The target is a cyclophilin-like domain-containing protein from Enterobacterales: MKLKITINDNVLTATLNGSQASREFAGLLPLTLQLSDYAGEEKIGDLPARLSTADSPVGSAASKGDIMVFLPWGNLAIFYQAHGYVDGLIPLGRLDEPDALPLQPSSYPARFELAAAASLGSD

The starting design is a 79-residue minibinder: QKKLRWEDLSPELQELLEEIIESDLSQEELRELNRELIERYPEESKAIMRVLRIVAANPGDPEAAKRKIEEFFREAARR

The two are predicted to dock like this:
Amino acid sequence: MKLKITINDNVLTATLNGSQASREFAGLLPLTLQLSDYAGEEKIGDLPARLSTADSPVGSAASKGDIMVFLPWGNLAIFYQAHGYVDGLIPLGRLDEPDALPLQPSSYPARFELAAAASLGSD
Amino acid sequence: QKKLRWEDLSPELQELLEEIIESDLSQEELRELNRELIERYPEESKAIMRVLRIVAANPGDPEAAKRKIEEFFREAARR
Repeated sequence: MKLKITINDNVLTATLNGSQASREFAGLLPLTLQLSDYAGEEKIGDLPARLSTADSPVGSAASKGDIMVFLPWGNLAIFYQAHGYVDGLIPLGRLDEPDALPLQPSSYPARFELAAAASLGSD
Repeated sequence: QKKLRWEDLSPELQELLEEIIESDLSQEELRELNRELIERYPEESKAIMRVLRIVAANPGDPEAAKRKIEEFFREAARR
């Protein structure tokens, strides 16, 4: 399942892993999040709903480009650096081109849409 | 920084993190404290993030959080 992520004039794509959590995340789309920098390793934003992780690992490590949710705080995280294993870090998918993620320190809006439904976010 | 080791953190930060590990902070308090500490200690931000995420992931169980934090630093030091 493919996503389109629009950040200002930049358009990125991502691929979801097909877990229950990733399918439920897809069900929230279209969604605009304010992404903020976190520790020089990630861009984070709050999700409006809790995801079910029954078929996910208890936790995970992350690599550059990974898209995850941190369950204790309910935030989406897009990694641009590696992160060691931690409980509660649940994989959803990854950016197709990790280097395309804007790394400016200021927060920015990011619009997430299913790739086949990119124009349906007219609400 | 190639290795992330507890011993490389300033003594002040070590003491603060130990207090946080033993504390009963809410998720909202942990999240705010994490943000504040990363801004205050930018060169140690990775260690701060790891510790507070482990604490957040083990709510109400400081002994489990402590063991997992110690294991994390032990593993990092062996590399």

The site on the target combines aromatic side chains (Tyr38, Phe70, Trp73 and His83) with acidic ones (Glu41, Glu42, Asp46 and Asp87). The binder faces it mainly with helices 2 and 3. All structures and effects on binding described here come from computation, not from experiment. Each variant is built on the best design so far, called the baseline, and compared with it.

## Variant 1

What happens when L52K+R53E gives helix 3 a new positive charge and reverses the one next to it?

Result: The pair is predicted to be very harmful, leaving no reliable bound arrangement. In the baseline, binder Arg53 lies against target Tyr38 and Phe70, forms a salt bridge with Glu42 and hydrogen-bonds to His83. A glutamate there would probably repel Glu42. Binder Leu52 only grazes target Trp73, but its replacement may share the blame.

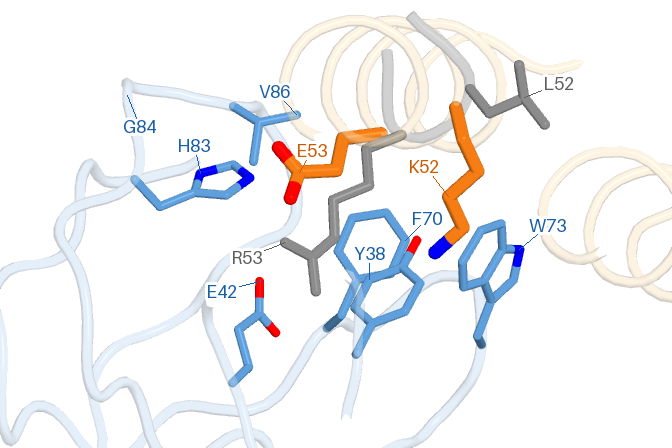
L52K+R53E laid onto the baseline pose, with old side chains in gray, new ones in orange, and target residues including Tyr38, Glu42 and His83 in blue. Each close-up shows one of several predicted models, with close polar atoms joined by dashes; the text counts only contacts that most of the models share.

## Variant 2

How does helix 2 respond to R31Q+N34F+I38R?

Result: These edits are expected to hurt. Binder Gln31 still rests on target Trp73 but lacks the arginine's salt bridge to Asp46 and its hydrogen bond to the Trp73 backbone. Binder Phe34 meets target Tyr38 without the asparagine's hydrogen bond, and binder Arg38 only skims the ring that the isoleucine lay against. Any of these losses could matter.

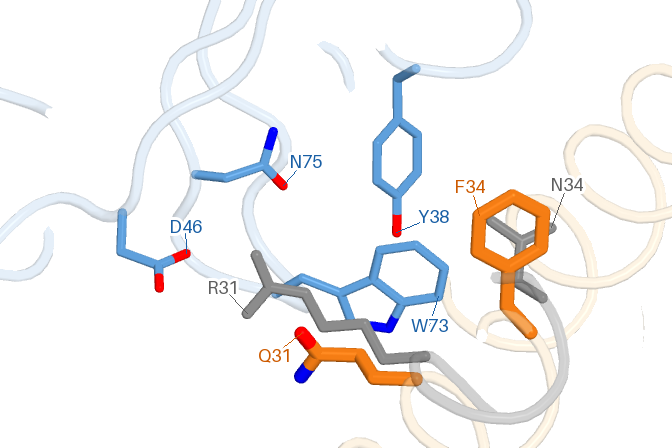
R31Q and N34F beside target Tyr38, Asp46 and Trp73.

## Variant 3

What does trimming a helix 3 side chain with M49A do?

Result: The edit is predicted to boost binding, and it joins the baseline. Binder Met49 contacts target Tyr38, Ala39 and His83, whereas alanine keeps only Tyr38. Meanwhile, binder Arg53 gains contact with target Trp73. Perhaps methionine crowds this spot, and a smaller residue lets the helix settle more comfortably.

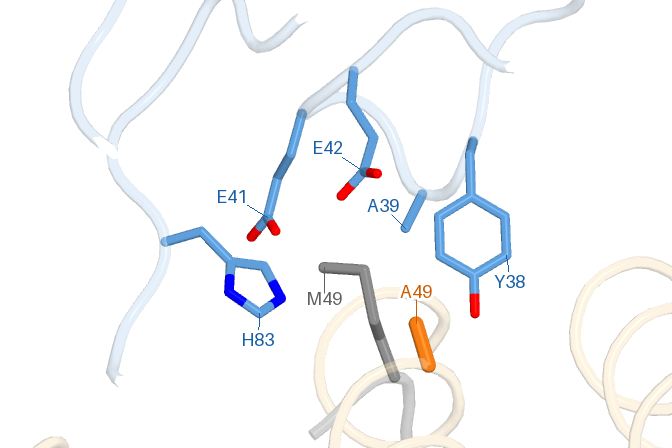
M49A near target Tyr38, Ala39 and His83.

## Variant 4

How does the design fare with N34H, which exchanges one polar residue for another in helix 2?

Result: Histidine is predicted to diminish binding, so the asparagine stays. Binder His34 still touches target Tyr38 but loses the hydrogen bond to it, along with the contact with Trp73. Binder Ile38 also comes away from target Tyr38. The larger, rigid ring may be unable to place a polar atom where the amide does.

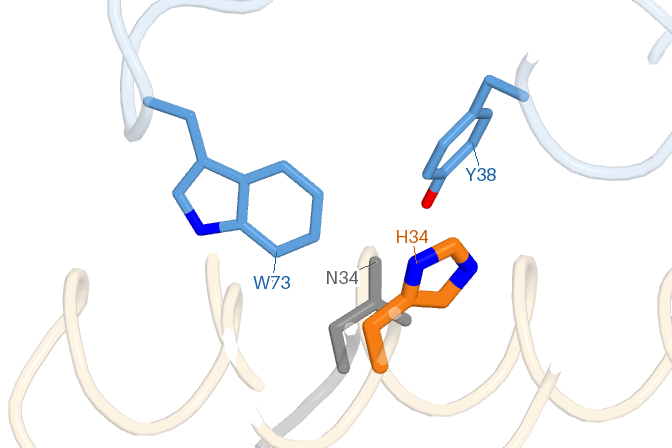
N34H with target Tyr38 and Trp73.

## Variant 5

What comes of N34S+R53H+E63A, spread over helices 2, 3 and 4?

Result: The combination is predicted to be helpful and becomes the baseline. Binder Ser34 gives up target Trp73 but preserves the hydrogen bond to Tyr38, suggesting that this bond is the position's more important job. Binder His53 retains the aromatic contacts and the hydrogen bond to target His83, though the Glu42 salt bridge goes. Binder Ile38 now reaches target Ala39, while position 63 has no lasting contact before or after. No single edit can take the credit.

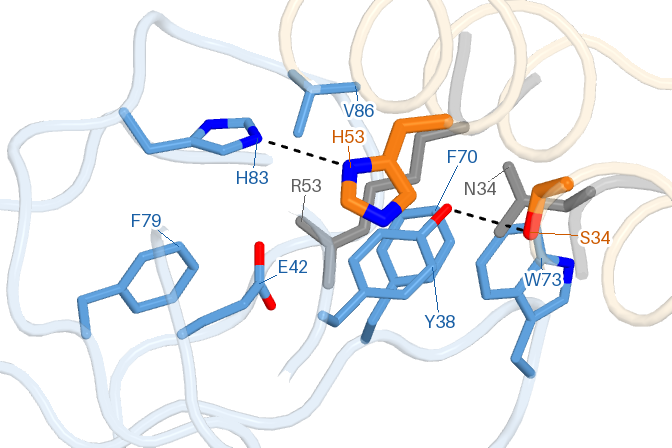
N34S and R53H among target Tyr38, Phe70, Trp73 and His83.

## Variant 6

What if two helix 3 side chains grow, through S45R+L52F?

Result: Together they are expected to help, and both are carried forward. Binder Arg45, like the serine, touches target Ala39 and hydrogen-bonds to its backbone. Binder Phe52 brushes target Tyr38 as well as Trp73, and binder Arg35 gains a hydrogen bond to target Ser36. A phenyl ring plausibly suits these aromatic neighbours, but such small shifts do not reveal which edit matters.

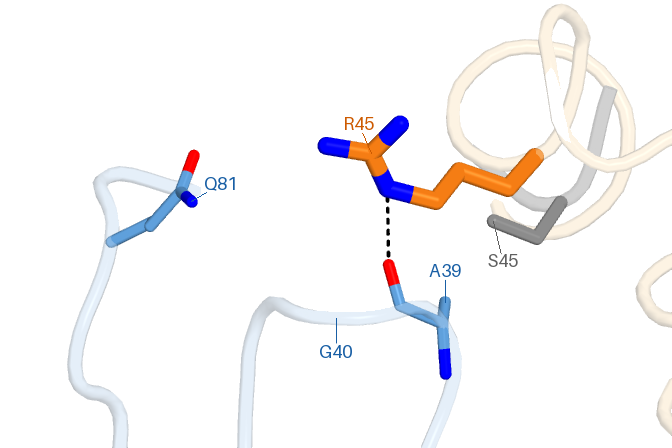
S45R beside target Ala39, Gly40 and Gln81.

## Variant 7

What is the effect of L16A in helix 1?

Result: It is predicted to be harmless but no improvement, so it is not kept. Neither residue has a stable contact with the target. Elsewhere, binder Arg31 gains a hydrogen bond to target Asn75, and binder Arg50 trades its polar links to target Glu41 and His83 for contact with Gly84.

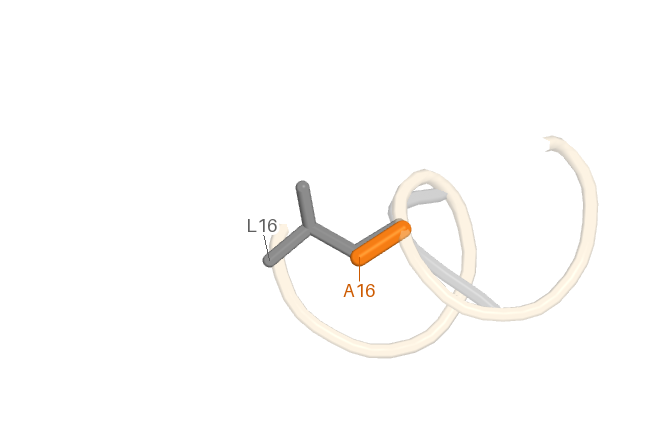
L16A, with no target residue close enough to draw.

## Variant 8

How does R31I+A49Y, with one edit each in helices 2 and 3, turn out?

Result: It is predicted to diminish binding sharply, and no dependable complex emerges. Isoleucine cannot reproduce the salt bridge from binder Arg31 to target Asp46. Binder Ala49 sits just off target Tyr38, Ala39 and Glu41, where tyrosine may be too bulky. That would agree with the benefit of M49A, although the two edits here cannot be separated.

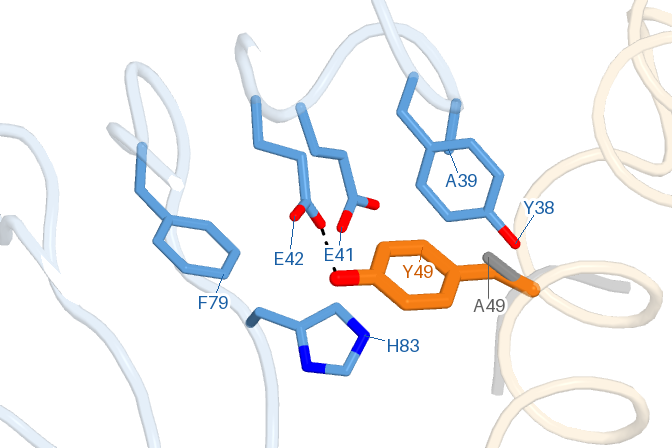
A49Y near target Tyr38, Ala39, Glu41 and Glu42.

## Variant 9

What follows when R31P+K46V+R50E replaces three basic residues in helices 2 and 3?

Result: The set is predicted to be harmful. Binder Pro31 keeps target Trp73 but loses Asp46, and proline can also distort a helix. Binder Val46 and Glu50 both lose touch with target Glu41, although Glu50 hydrogen-bonds to His83 and the Gly84 backbone. Taking positive charge away from an acidic surface is a likely cost.

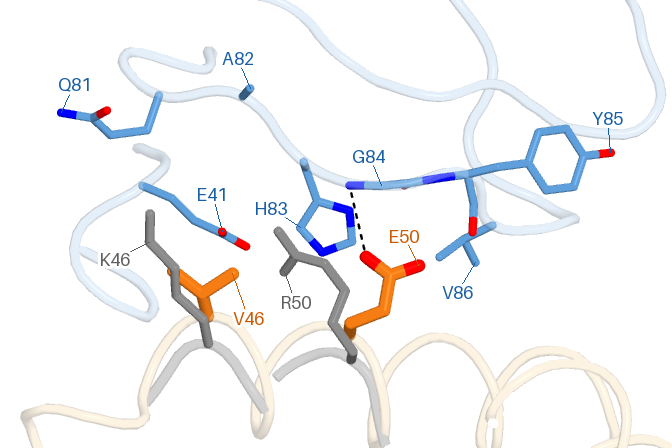
K46V and R50E beside target Glu41, His83 and Gly84.

## Variant 10

Where does L30Y+H53M, in helices 2 and 3, leave the design?

Result: Predicted binding is about the same, and the baseline stands. Binder position 30 only grazes target Trp73 with either residue. Binder Met53 still lies against target Phe70, Trp73 and His83, but drops Tyr38, Val86 and the His83 hydrogen bond. Filling this aromatic patch may matter more than that bond, though a new hydrogen bond from binder Arg31 to target Asn75 could compensate.

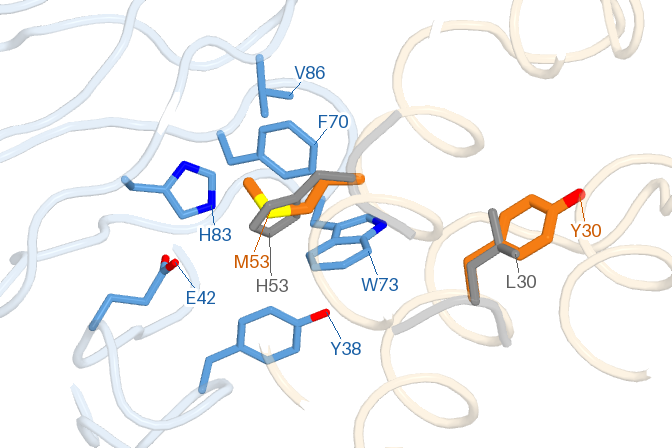
L30Y+H53M among target Tyr38, Phe70, Trp73 and His83.

## Variant 11

What does Q1N do at the binder's amino terminus?

Result: The edit is predicted to be neutral and is left out. It shortens an amide side chain in a loop, and neither version holds a contact with the target.

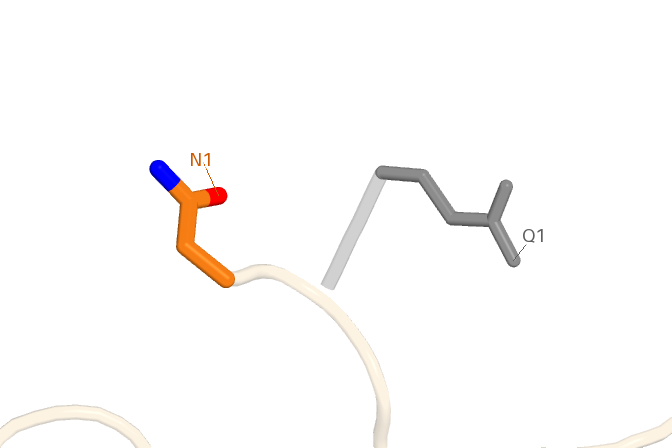
Q1N, with the old binder laid onto the new pose and no target residue close enough to draw.

## Variant 12

How do helices 2 and 3 take to R31I+I38F+A49E?

Result: These edits are expected to hurt badly, and the binder can no longer be placed with confidence. The salt bridge to target Asp46 again loses its arginine. Binder Ile38, which fits against target Tyr38 and Ala39, becomes a larger ring, and binder Glu49 would bring negative charge close to target Glu41. Crowding and repulsion are both plausible.

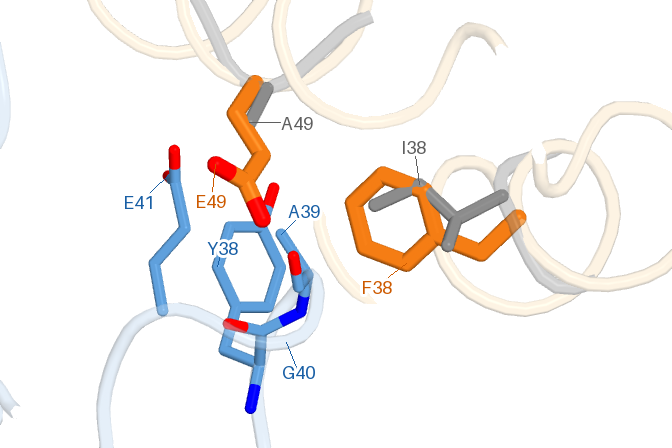
I38F and A49E laid onto the baseline pose near target Tyr38, Ala39 and Glu41.

## Variant 13

What about R45Y+F52W+I54L, all within helix 3?

Result: The trio is predicted to be severely harmful, with no trustworthy bound structure. In the baseline, binder Arg45 hydrogen-bonds to the backbone of target Ala39, which a stiff tyrosine may not manage. Binder Phe52 lightly touches target Tyr38 and Trp73, and Ile54 skims target Val86. Changing their shapes might disturb the interface or the binder's own packing, but the cause remains unresolved.

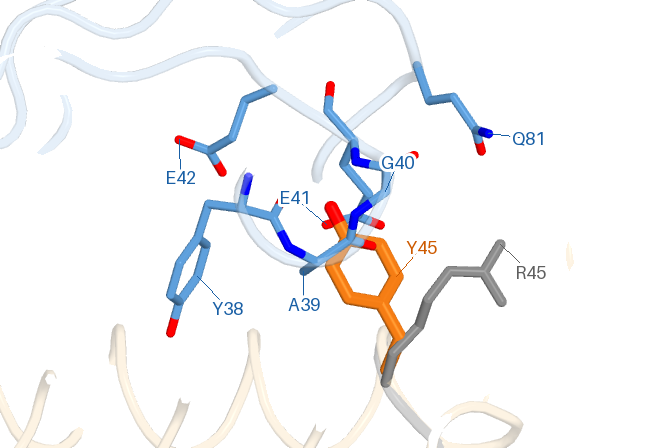
R45Y laid onto the baseline pose beside target Ala39, Gly40 and Gln81.

## Variant 14

What is the outcome of L9F+R79Q, in loops toward either end of the binder?

Result: The pair is predicted to boost binding and enters the baseline. Neither position has a lasting target contact, before or after. Binder Arg50 moves against target Gly84, losing its salt bridge to Glu41 and hydrogen bond to His83. These contacts do not explain the gain.

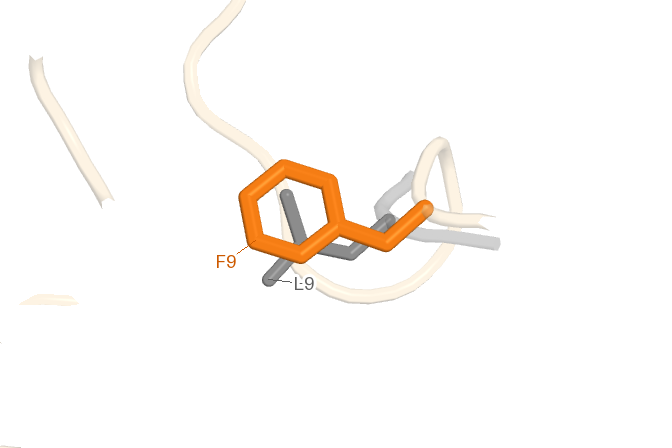
L9F, with no target residue near enough to show.

## Variant 15

How does N58Q+P62N+A76M, in helix 4 and the loop before it, compare?

Result: It is expected to hurt. Binder Gln58 turns a glancing contact with target Asp87 into a hydrogen bond, and binder Arg50 gains one to the backbone of target Tyr85. Binder positions 62 and 76 stay off the interface. The contacts leave the loss unexplained, a reminder that added hydrogen bonds do not guarantee a better design.

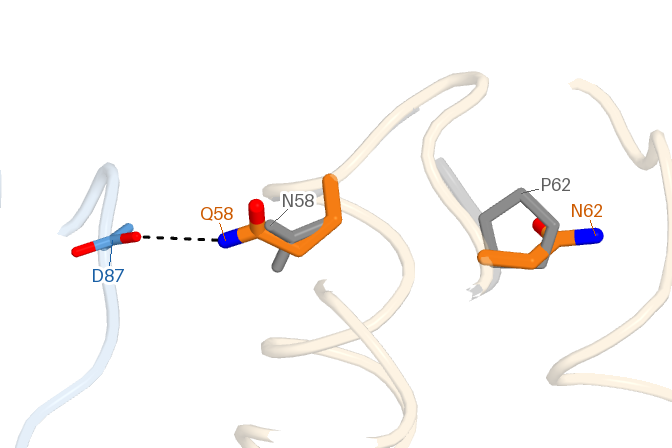
N58Q and P62N with target Asp87.

## Variant 16

What happens when E32R reverses a charge in helix 2?

Result: It is predicted to make little difference and is not adopted. Binder Arg50 picks up a hydrogen bond to the backbone of target Tyr85, but position 32 finds no steady partner with either charge. Extra positive charge alone seems insufficient, even near an acidic site.

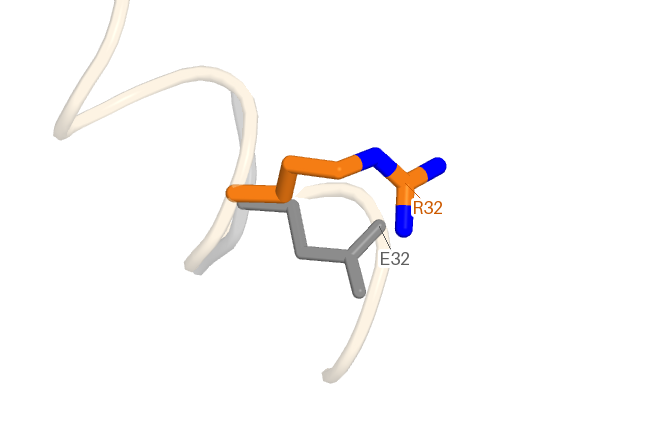
E32R, with no target residue in drawing range.

## Variant 17

And what does E32R+I69V do, pairing that reversal with a smaller side chain in helix 4?

Result: The pair is predicted to be harmless without helping, so the baseline is unchanged. Neither position engages the target. Binder Arg50 again bonds to the backbone of target Tyr85, while binder Phe52 slips off target Trp73.

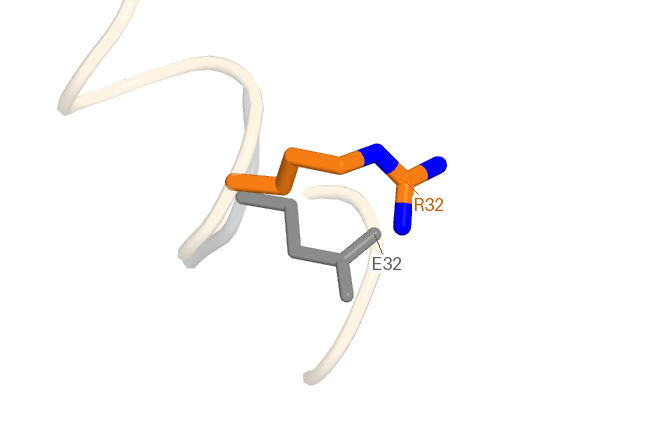
E32R in this variant, with no target residue close enough to draw.

## What the predictions favor

The best design overall is variant 14, which carries L9F+N34S+S45R+M49A+L52F+R53H+E63A+R79Q and is predicted to bind far better than the start: QKKLRWEDFSPELQELLEEIIESDLSQEELRELSRELIERYPEERKAIARVFHIVAANPGDPAAAKRKIEEFFREAARQ

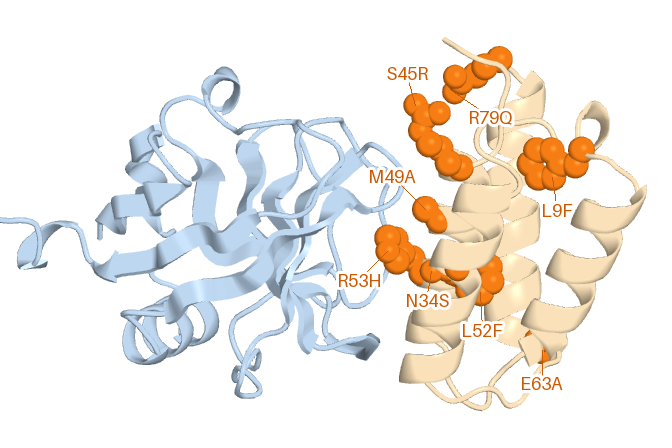
The whole final complex, with the target in pale blue, the binder in pale orange and side chains that differ from the start as orange spheres.

The predictions favor a binder that covers the target's aromatic patch. Binder His53 sits among target Tyr38, Phe70, Trp73 and His83, with binder Gln27, Phe52 and Ala56 also against Trp73, and Ile38 against Tyr38. Binder position 53 accommodates histidine, arginine or methionine. Position 34 appears to need a small polar side chain, serine or asparagine, that hydrogen-bonds to target Tyr38, and position 49 does best as alanine.

Around that patch, the favored design pairs basic residues with target acids: binder Arg31 with Asp46, Lys46 with Glu41, and Lys68 with Asp87. Binder Arg35 and Arg45 add hydrogen bonds to the target's backbone. Every variant that replaces Arg31 fares worse, though always alongside other edits.

The predictions argue against rings at binder position 34 and bulk at 49. On the weaker evidence of combined edits, they also disfavor glutamate at 49, 50 or 53, and tyrosine at 45 together with tryptophan at 52 and leucine at 54.